Changes to a nanobody modelled against a DUF424 family protein

The target was a DUF424 family protein from the DPANN group.

Target sequence: MLIVKEHIFEQTKTILAIVDEELLGKKIVEGNKILDLKSQFYKGKKMNELAILDKIRFSAQINAVGKKTISLLRKNKFIETTKTIGSVPYAQIILIRD

Starting nanobody, numbered sequentially rather than by an antibody scheme: QVQLQESGGGLVQAGGSLRLSCAASGSLLSFQVFDWDRQAPGKQRELVATIDDDDDTLYADSVKGRFTISRDNAKNTVYLQMNSLKPEDTAVYYCNAMRRLPGGRVKFYWGQGTQVTVSS

Predicted starting complex, target first:
């Protein structure tokens, strides 16, 4: 299951925070790198694949964390490579429209 | 600059068929994903079907088994075959393409839409 939080900024632009459900509430640390998933930024709602894809198409940015989240985004061709903290993959995607 | 142009819409009786076309002004090989979306009056635009550069497809539940997305790279055209049409399928249908760009960016391109009207 994936958890999605929609953040609206500049009146109309949307950032989607997408995280694997099992990672929500955790803090991932590797050396001096920290990914704090206790943050309200990630505290969203359960959402299925089609609903996520619909929201992505109208968002300005995606902040994605977790193996399942990254797998969905890679499956749908939004990304090829990712970064990791510990064993947890993450990515930021900027979406551009004409 | 890439342009997408939809065609093939029109008026059709319930139970009938239509084939939509989306012609690209450039090569389809430069894109990773093509979509068909639709927007009925007073409703939000919704994803109908998607096909990627590996020919993997995904369909909205409301159209599964009735609609088929495909593409012809030689003609730079994406298709939506719509069978067993229902009045609920009445909408403007939009073609969409997505291209990955360097630096973790993606770019979407949209067509202008073609009207499909299904009479009861």
């Amino acid at each position: 299951m994936l958890i999605v939080k929609e953040h609206i900024f500049e009146q109309t632009k949307t950032i989607l925070a997408i995280v694997d459900e099992e990672l929500l509430g955790k803090k991932i640390v590797e050396g001096n790198k920290i990914l704090d998933l206790k943050s309200q930024f990630y505290k969203g709602k359960k959402m299925n694949e089609l609903a996520i894809l619909d929201k992505i198409r109208f968002s300005a940015q995606i902040n994605a964390v977790g193996k399942k989240t990254i797998s969905l985004l890679r499956k749908n061709k939004f990304i090829e490579t990712t970064k990791t903290i510990g064993s947890v993959p993450y990515a930021q995607i900027i979406l551009i429209r004409d | 600059q890439v342009q997408l142009q939809e065609s093939g819409g029109g008026l059709v009786q319930a139970g009938g068929s239509l084939r939509l076309s989306c012609a690209a002004s450039g090569s389809l090989l430069s894109f990773q994903v093509f979509d068909w979306d639709r927007q009925a009056p007073g409703k939000q635009r919704e994803l109908v079907a998607t096909i990627d550069d590996d020919d993997d497809t995904l369909y909205a539940d409301s159209v599964k088994g009735r609609f088929t997305i495909s593409r012809d790279n030689a003609k730079n055209t994406v298709y939506l075959q719509m069978n067993s049409l229902k009045p609920e399928d009445t909408a403007v249908y939009y073609c969409n393409a997505m291209r990955r760009l360097p630096g973790g960016r993606v770019k979407f391109y949209w067509g202008q839409g073609t009207q499909v009207t299904v009479s009861s």

Every structure and effect reported here was computed from a prediction of the interface, and none was measured.

Trial 1. D52Y was predicted to make binding no different. In the binder's CDR2, D52 had rested against target K77. The tyrosine kept that contact and reached further, packing against target N76 and hydrogen bonding to it. The extra contacts brought no net gain, though the result suggested that this position did not need a negative charge. The starting design remained the incumbent.

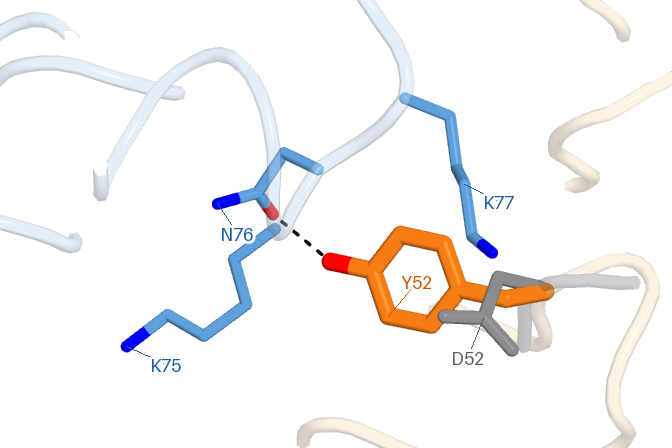
D52Y near target K75, N76 and K77, with the old side chain in gray, the new one in orange and target residues in blue. The close-ups each come from a single predicted structure, whose polar contacts are dashed; the text goes by what most predictions agree on, which may be fewer bonds.

Trial 2. With D35E, the modelled complex seemed just as tightly bound. D35, in CDR1, had both packed against target R57 and formed a salt bridge with it. Glutamate, longer by a methylene group, preserved the salt bridge but not the packing. Either acid could apparently pair with the flexible arginine, and the change was not kept.

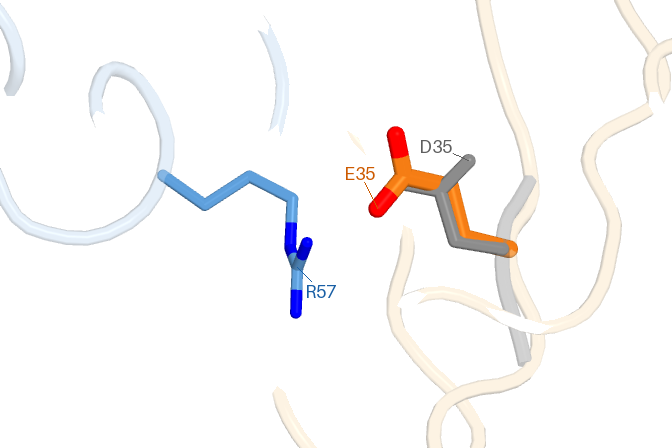
D35E beside target R57.

Trial 3. For R100V, the model expected binding to fall. R100, in CDR3, had lain along a target loop, hydrogen bonding to the backbone of K77, packing against F78, I79 and E80, and forming a salt bridge with E80. Valine only grazed K77. A short, uncharged side chain probably could neither span the loop nor replace the polar interactions, and the incumbent kept its arginine.

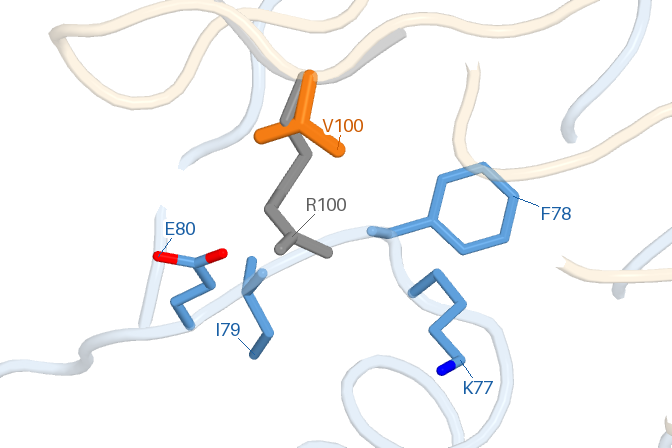
R100V at the target loop of K77, F78, I79 and E80.

Trial 4. R100G was predicted to make binding much weaker. The model could not place this variant on the target with confidence, so there were no reliable new contacts to compare. Glycine removed the whole side chain that had run from target K77 to E80, and its flexibility may also have loosened CDR3. The change was dropped.

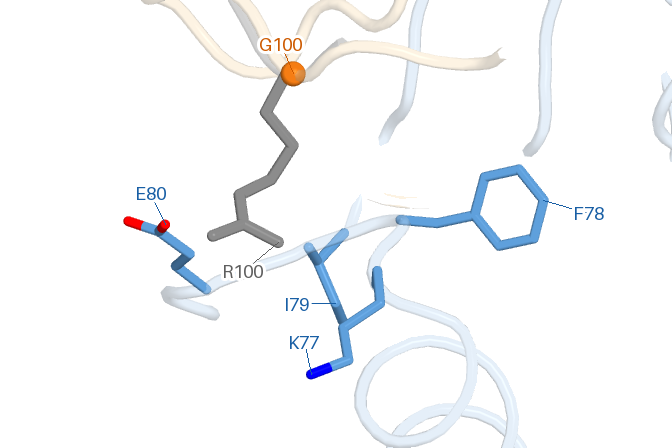
R100G with target residues K77 to E80.

Trial 5. With G104H and V106W together, the modelled complex seemed far more loosely bound, and its arrangement was uncertain. In the incumbent, these CDR3 residues paired with a target strand through backbone hydrogen bonds, G104 with I94 and V106 with I94 and I96. The valine side chain also sat among target F78, I93 and L95. A tryptophan may have been too bulky for that space, but its effect could not be separated from the histidine's. Neither change was kept.

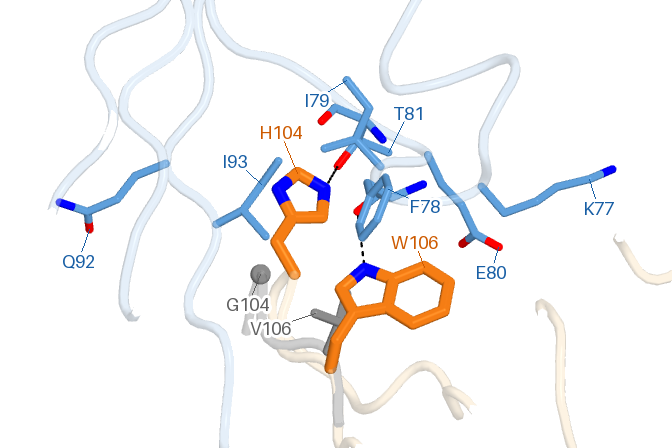
G104H and V106W near target K77 to T81, Q92 and I93.

Trial 6. For M98L, the model expected binding to drop. The binder's M98, in CDR3, had packed against target K77 and F78, whereas leucine reached only F78. Nearby, binder R100 also stopped packing against target E80. Leucine is similarly hydrophobic but shorter and branched, so it may have fitted this part of the loop less well and disturbed its neighbour. The incumbent was unchanged.

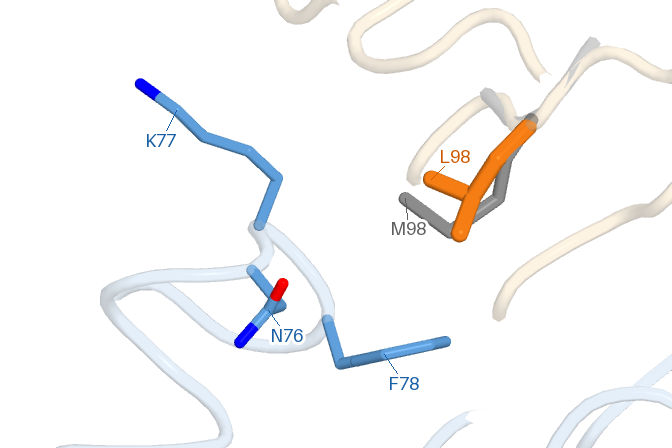
M98L beside target N76, K77 and F78.

Trial 7. F31L made no difference to predicted binding. Neither the phenylalanine nor the leucine at this CDR1 position held a consistent contact with the target. Exchanging one hydrophobic side chain for another away from the contact surface evidently mattered little, and F31 stayed.

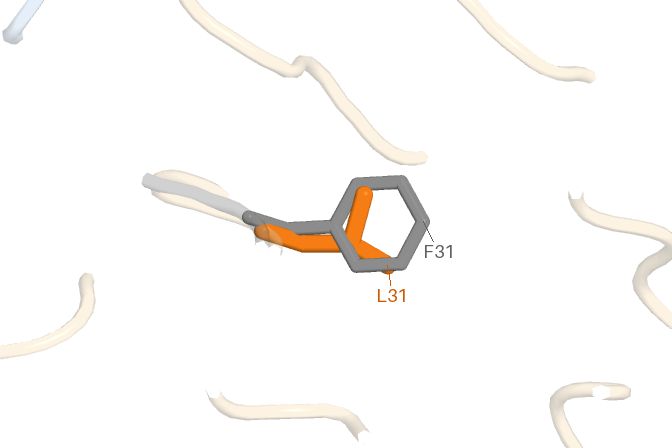
F31L, with no target residue close enough to be drawn.

Trial 8. With R100W, the modelled complex seemed more loosely bound. Tryptophan retained the hydrogen bond to the backbone of target K77 and packed against K77, I79 and E80. It lacked the arginine's salt bridge with E80 and its contact with F78, and binder V106 lost touch with F78 too. Size and a hydrogen bond donor were apparently not enough without the arginine's charge and flexible shape. The change was set aside.

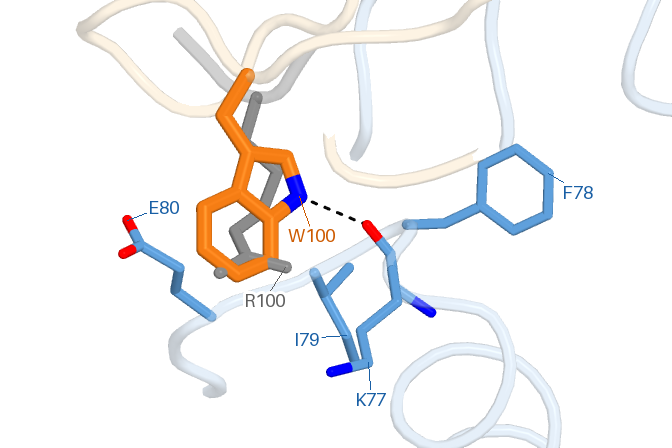
R100W against target K77, F78, I79 and E80.

Trial 9. For G104L, the model expected binding to rise. The binder's G104 had offered only a backbone hydrogen bond to target I94. Leucine preserved it and added a side chain that packed against target I79, although binder V106 no longer touched target I93. Covering a hydrophobic residue while keeping the strand pairing was the likely source of the gain. It also showed that position 104 had room for a side chain. This design became the incumbent.

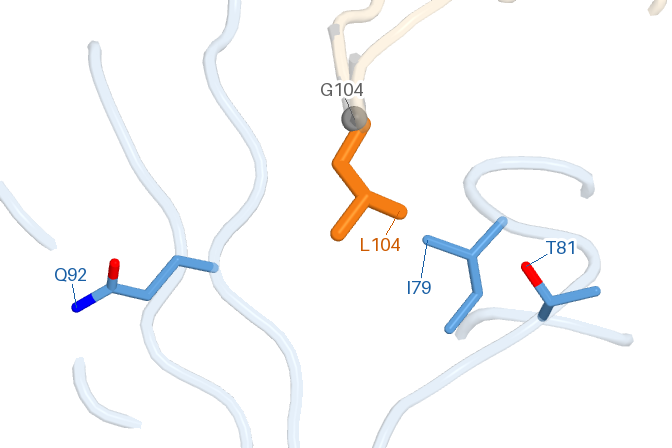
G104L near target I79, T81 and Q92.

Trial 10. R100K was predicted to make binding weaker. Lysine kept the salt bridge with target E80 and still packed against K77, but it lost the hydrogen bond to the K77 backbone and the packing along F78, I79 and E80. Binder F108 also came away from target F78. Positive charge alone therefore seemed insufficient. Taken with the valine, glycine and tryptophan results, this pointed to arginine's combination of reach, charge and a broad, flat tip. R100 was retained.

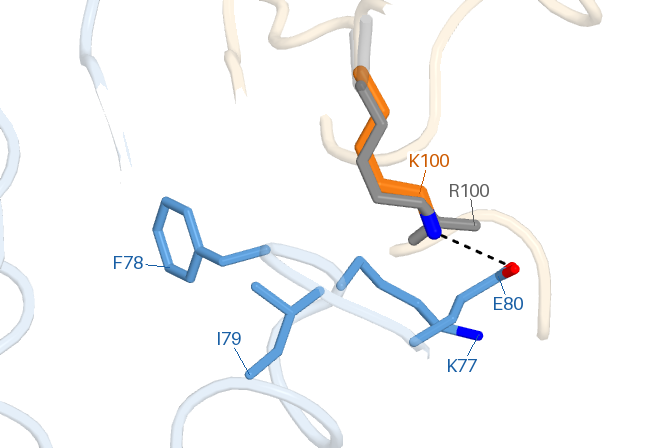
R100K alongside the target loop from K77 to E80.

Trial 11. With D54S, the modelled complex seemed as tightly bound as before. The binder's D54, in CDR2, had formed a salt bridge with target K77, and serine replaced it with a hydrogen bond to the same residue. A small polar group appeared to be adequate, perhaps because binder D53 next door still supplied a negative charge. The incumbent stood.

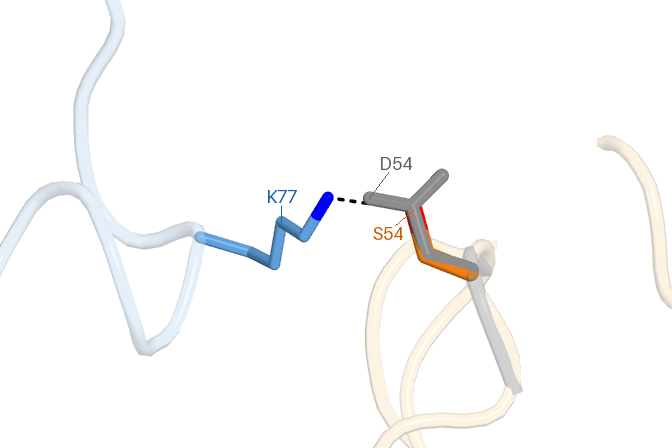
D54S beside target K77.

Trial 12. For K107M, the model expected binding to hold. K107, in CDR3, had packed against target I96 and formed a salt bridge with target D98. Methionine gave up the charge pairing but lay against I96, R97 and D98. Binder F108 gained a backbone hydrogen bond with target D98, and binder Y109 packed against that residue. These additions may have offset the lost salt bridge, and the change was not carried forward.

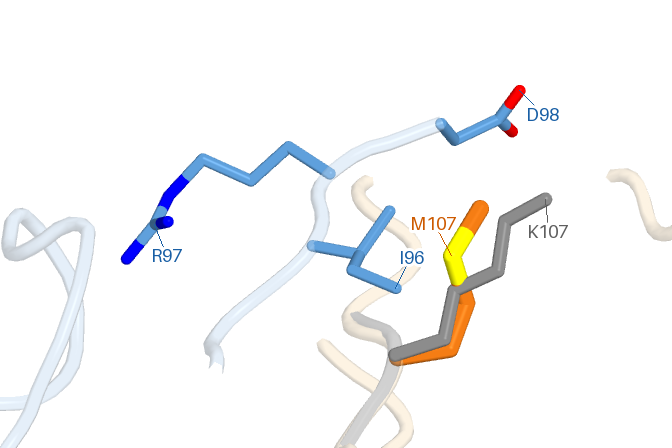
K107M along target I96, R97 and D98.

Trial 13. Q32N and M98H together were predicted to make binding stronger. In CDR1, the shorter asparagine packed against target K77 as the glutamine had. In CDR3, histidine lost the methionine's contact with K77, kept the one with F78, and added a hydrogen bond to the backbone of target N76. A ring that can both pack and hydrogen bond plausibly suited this spot, where leucine had offered only packing. Neither change was tried alone, however, so the gain belonged to the pair. Both entered the incumbent.

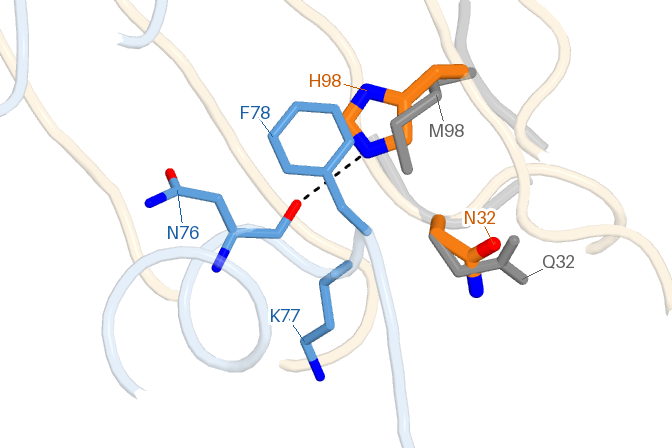
Q32N and M98H around target N76, K77 and F78.

Trial 14. With D54L and V106T, the modelled complex seemed less tightly bound. Leucine at binder position 54 lost the salt bridge and scarcely reached target K77. Threonine at 106 kept the backbone hydrogen bonds to target I94 and I96 and the packing against F78, but lost L95. New packing of binder D37, L47 and L58 against target R57, L50 and E49, respectively, did not compensate. Removing a polar partner from the lysine and placing a hydroxyl in a hydrophobic patch could each have been costly. Both changes were dropped.

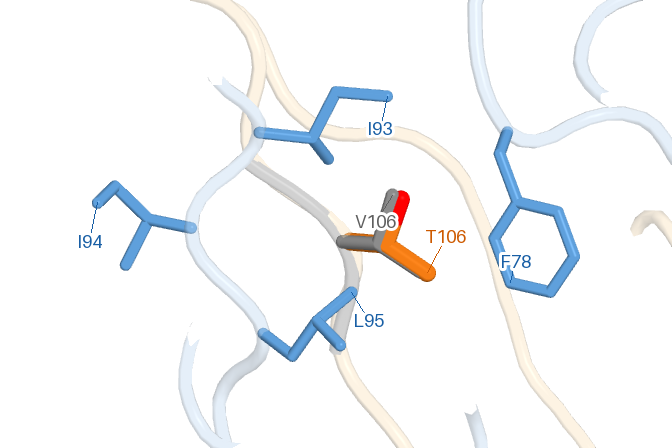
V106T among target F78, I93, I94 and L95.

Trial 15. For D52T, the model expected binding to strengthen. Threonine packed against target K77, as the aspartate had. Elsewhere, binder L47 gained contact with target L50 and binder L58 with target E49, while binder R100 lost its hydrogen bond to the K77 backbone. The small, branched residue may have let the nanobody settle differently against the target helix. The contacts did not fully explain the gain, since the same helix contacts had appeared in trial 14. This design became the incumbent.

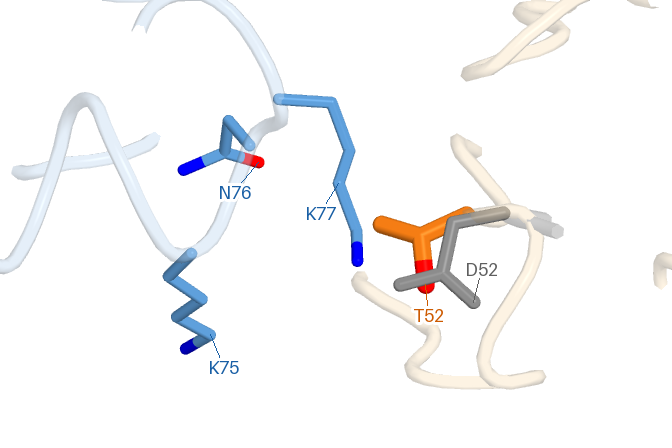
D52T near target K75, N76 and K77.

Trial 16. K107R left predicted binding no different. Arginine maintained the salt bridge with target D98 but lost the lysine's packing against I96. Together with the methionine result, this suggested a tolerant position, where long side chains with or without charge served about equally. K107 stayed.

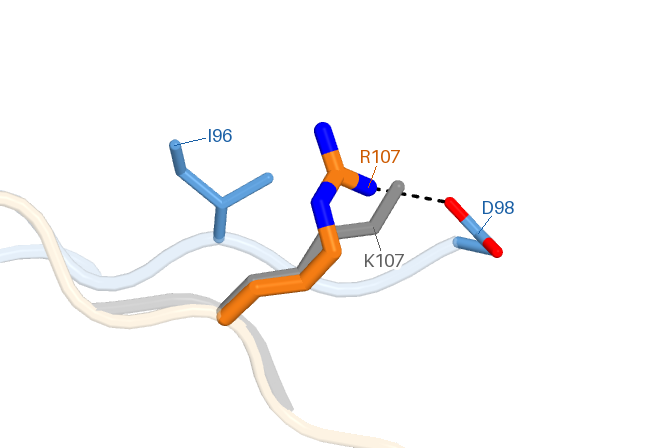
K107R beside target I96 and D98.

Trial 17. With D35H, the modelled complex seemed just as firmly bound. In this incumbent, the binder's D35 made only marginal contact with target R57, so there was little to lose. Histidine packed against the arginine without any net benefit. As with glutamate earlier, the identity of residue 35 appeared to matter little, and the change was not kept.

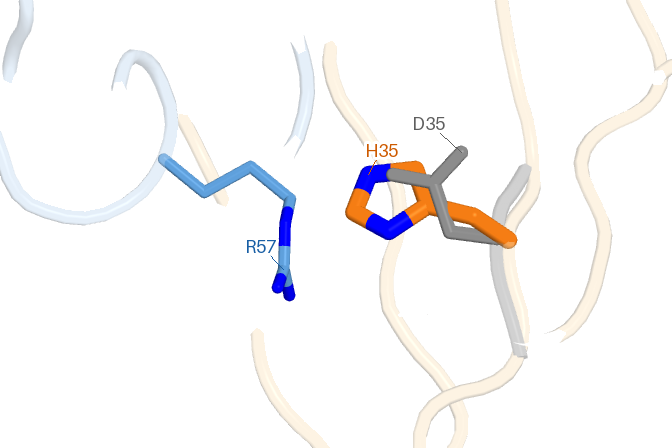
D35H next to target R57.

Trial 18. For T52Q with F108W, the model expected binding to fall sharply. Glutamine still packed against target K77 and added hydrogen bonds to it and to the K75 backbone. F108, in CDR3, had sat among target R57, F78, L95 and R97 with a backbone hydrogen bond to I96, and tryptophan kept all of this except L95. The packing of binder L47 on target L50 and binder L58 on target E49 disappeared. Binder D37 gained packing on target R57, binder L47 a backbone hydrogen bond to target D54, and binder H98 a hydrogen bond to the target's K77 backbone. The larger side chains may have traded a close hydrophobic fit for less useful polar contacts, but neither could be blamed alone. The incumbent stood.

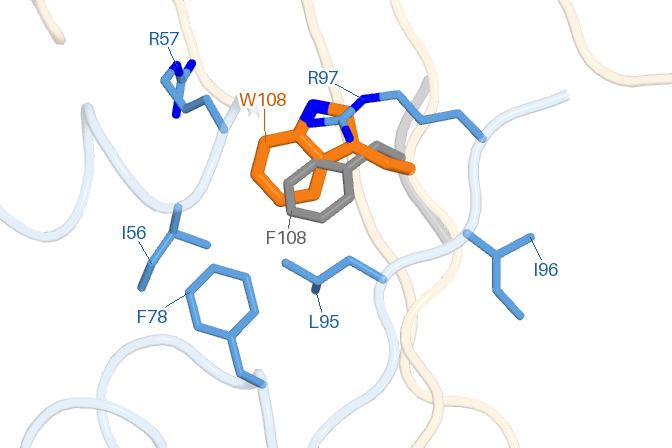
F108W among target I56, R57, F78 and L95 to R97.

Trial 19. H98D and F108L together were predicted to make binding much weaker. Aspartate at binder position 98 held no consistent target contact, losing the histidine's hydrogen bond to N76 and its packing against F78. Leucine at 108 only brushed target R57 and lost the phenylalanine's other contacts, including the backbone bond to I96. The nanobody shifted on the target. Binder L58 moved from target L50 to L53, and binder R100 left target I79 and E80 and hydrogen bonded to the N76 backbone. Removing both rings from around F78 probably unseated CDR3, though each change's share was unknown. Neither was kept.

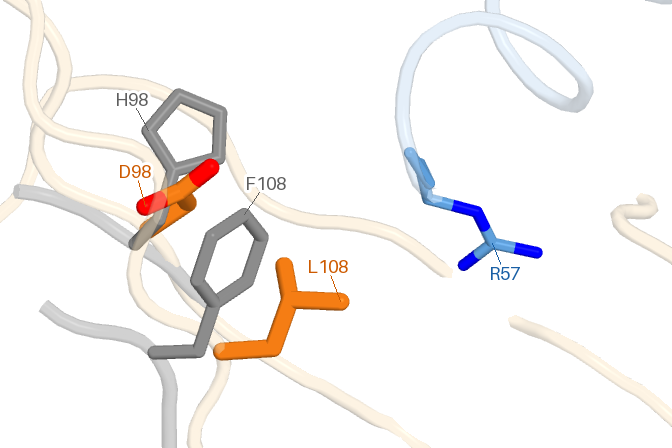
H98D and F108L near target R57, with the old binder laid onto the new pose.

The best design overall was the incumbent from trial 15, carrying Q32N, D52T, M98H and G104L. It was predicted to bind far more strongly than the starting nanobody, and its interface was modelled with confidence.

Final sequence: QVQLQESGGGLVQAGGSLRLSCAASGSLLSFNVFDWDRQAPGKQRELVATITDDDDTLYADSVKGRFTISRDNAKNTVYLQMNSLKPEDTAVYYCNAHRRLPGLRVKFYWGQGTQVTVSS

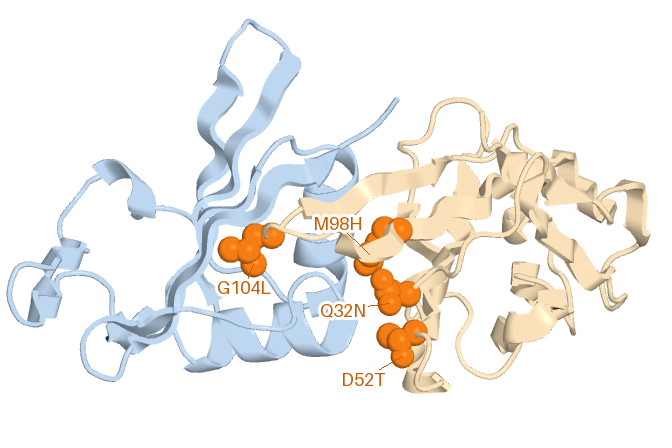
The whole final complex, with the target in pale blue, the binder in pale orange and the side chains that differ from the start as orange spheres.

Against this target, the predictions favored a CDR3 that paired its backbone with the target strand at I94 and I96 and covered the adjacent hydrophobic surface. Binder L104 lay against target I79, while binder V106 and F108 met target F78 and L95. Along the target's K77 to E80 loop, arginine at binder position 100 did better than every replacement tried, although in the final model it contributed packing without its original salt bridge or hydrogen bond. Histidine at 98, favored together with asparagine at 32, provided a ring against target F78 and a hydrogen bond to the N76 backbone.

Around target K77, the predictions favored compact side chains, with threonine at binder position 52, the aspartate retained at 53, and aspartate or serine at 54. The target helix was met by binder L47 and L58 at L50, by a salt bridge from binder D37 to R57, and by binder W110 at R57 and F58, though none of these binder residues was varied. Binder positions 31, 35 and 107 tolerated the substitutions tried and gained nothing from them.

The predictions argued against replacing binder R100, above all with glycine, and against leucine at 98. They also disfavored the designs that made binder V106 bulky or polar, or F108 larger or smaller, with the caution that each of these carried a second change. Added hydrogen bonds did not by themselves improve predicted binding, and the favored designs kept the strand pairing intact with close packing around target F78, I79 and L95.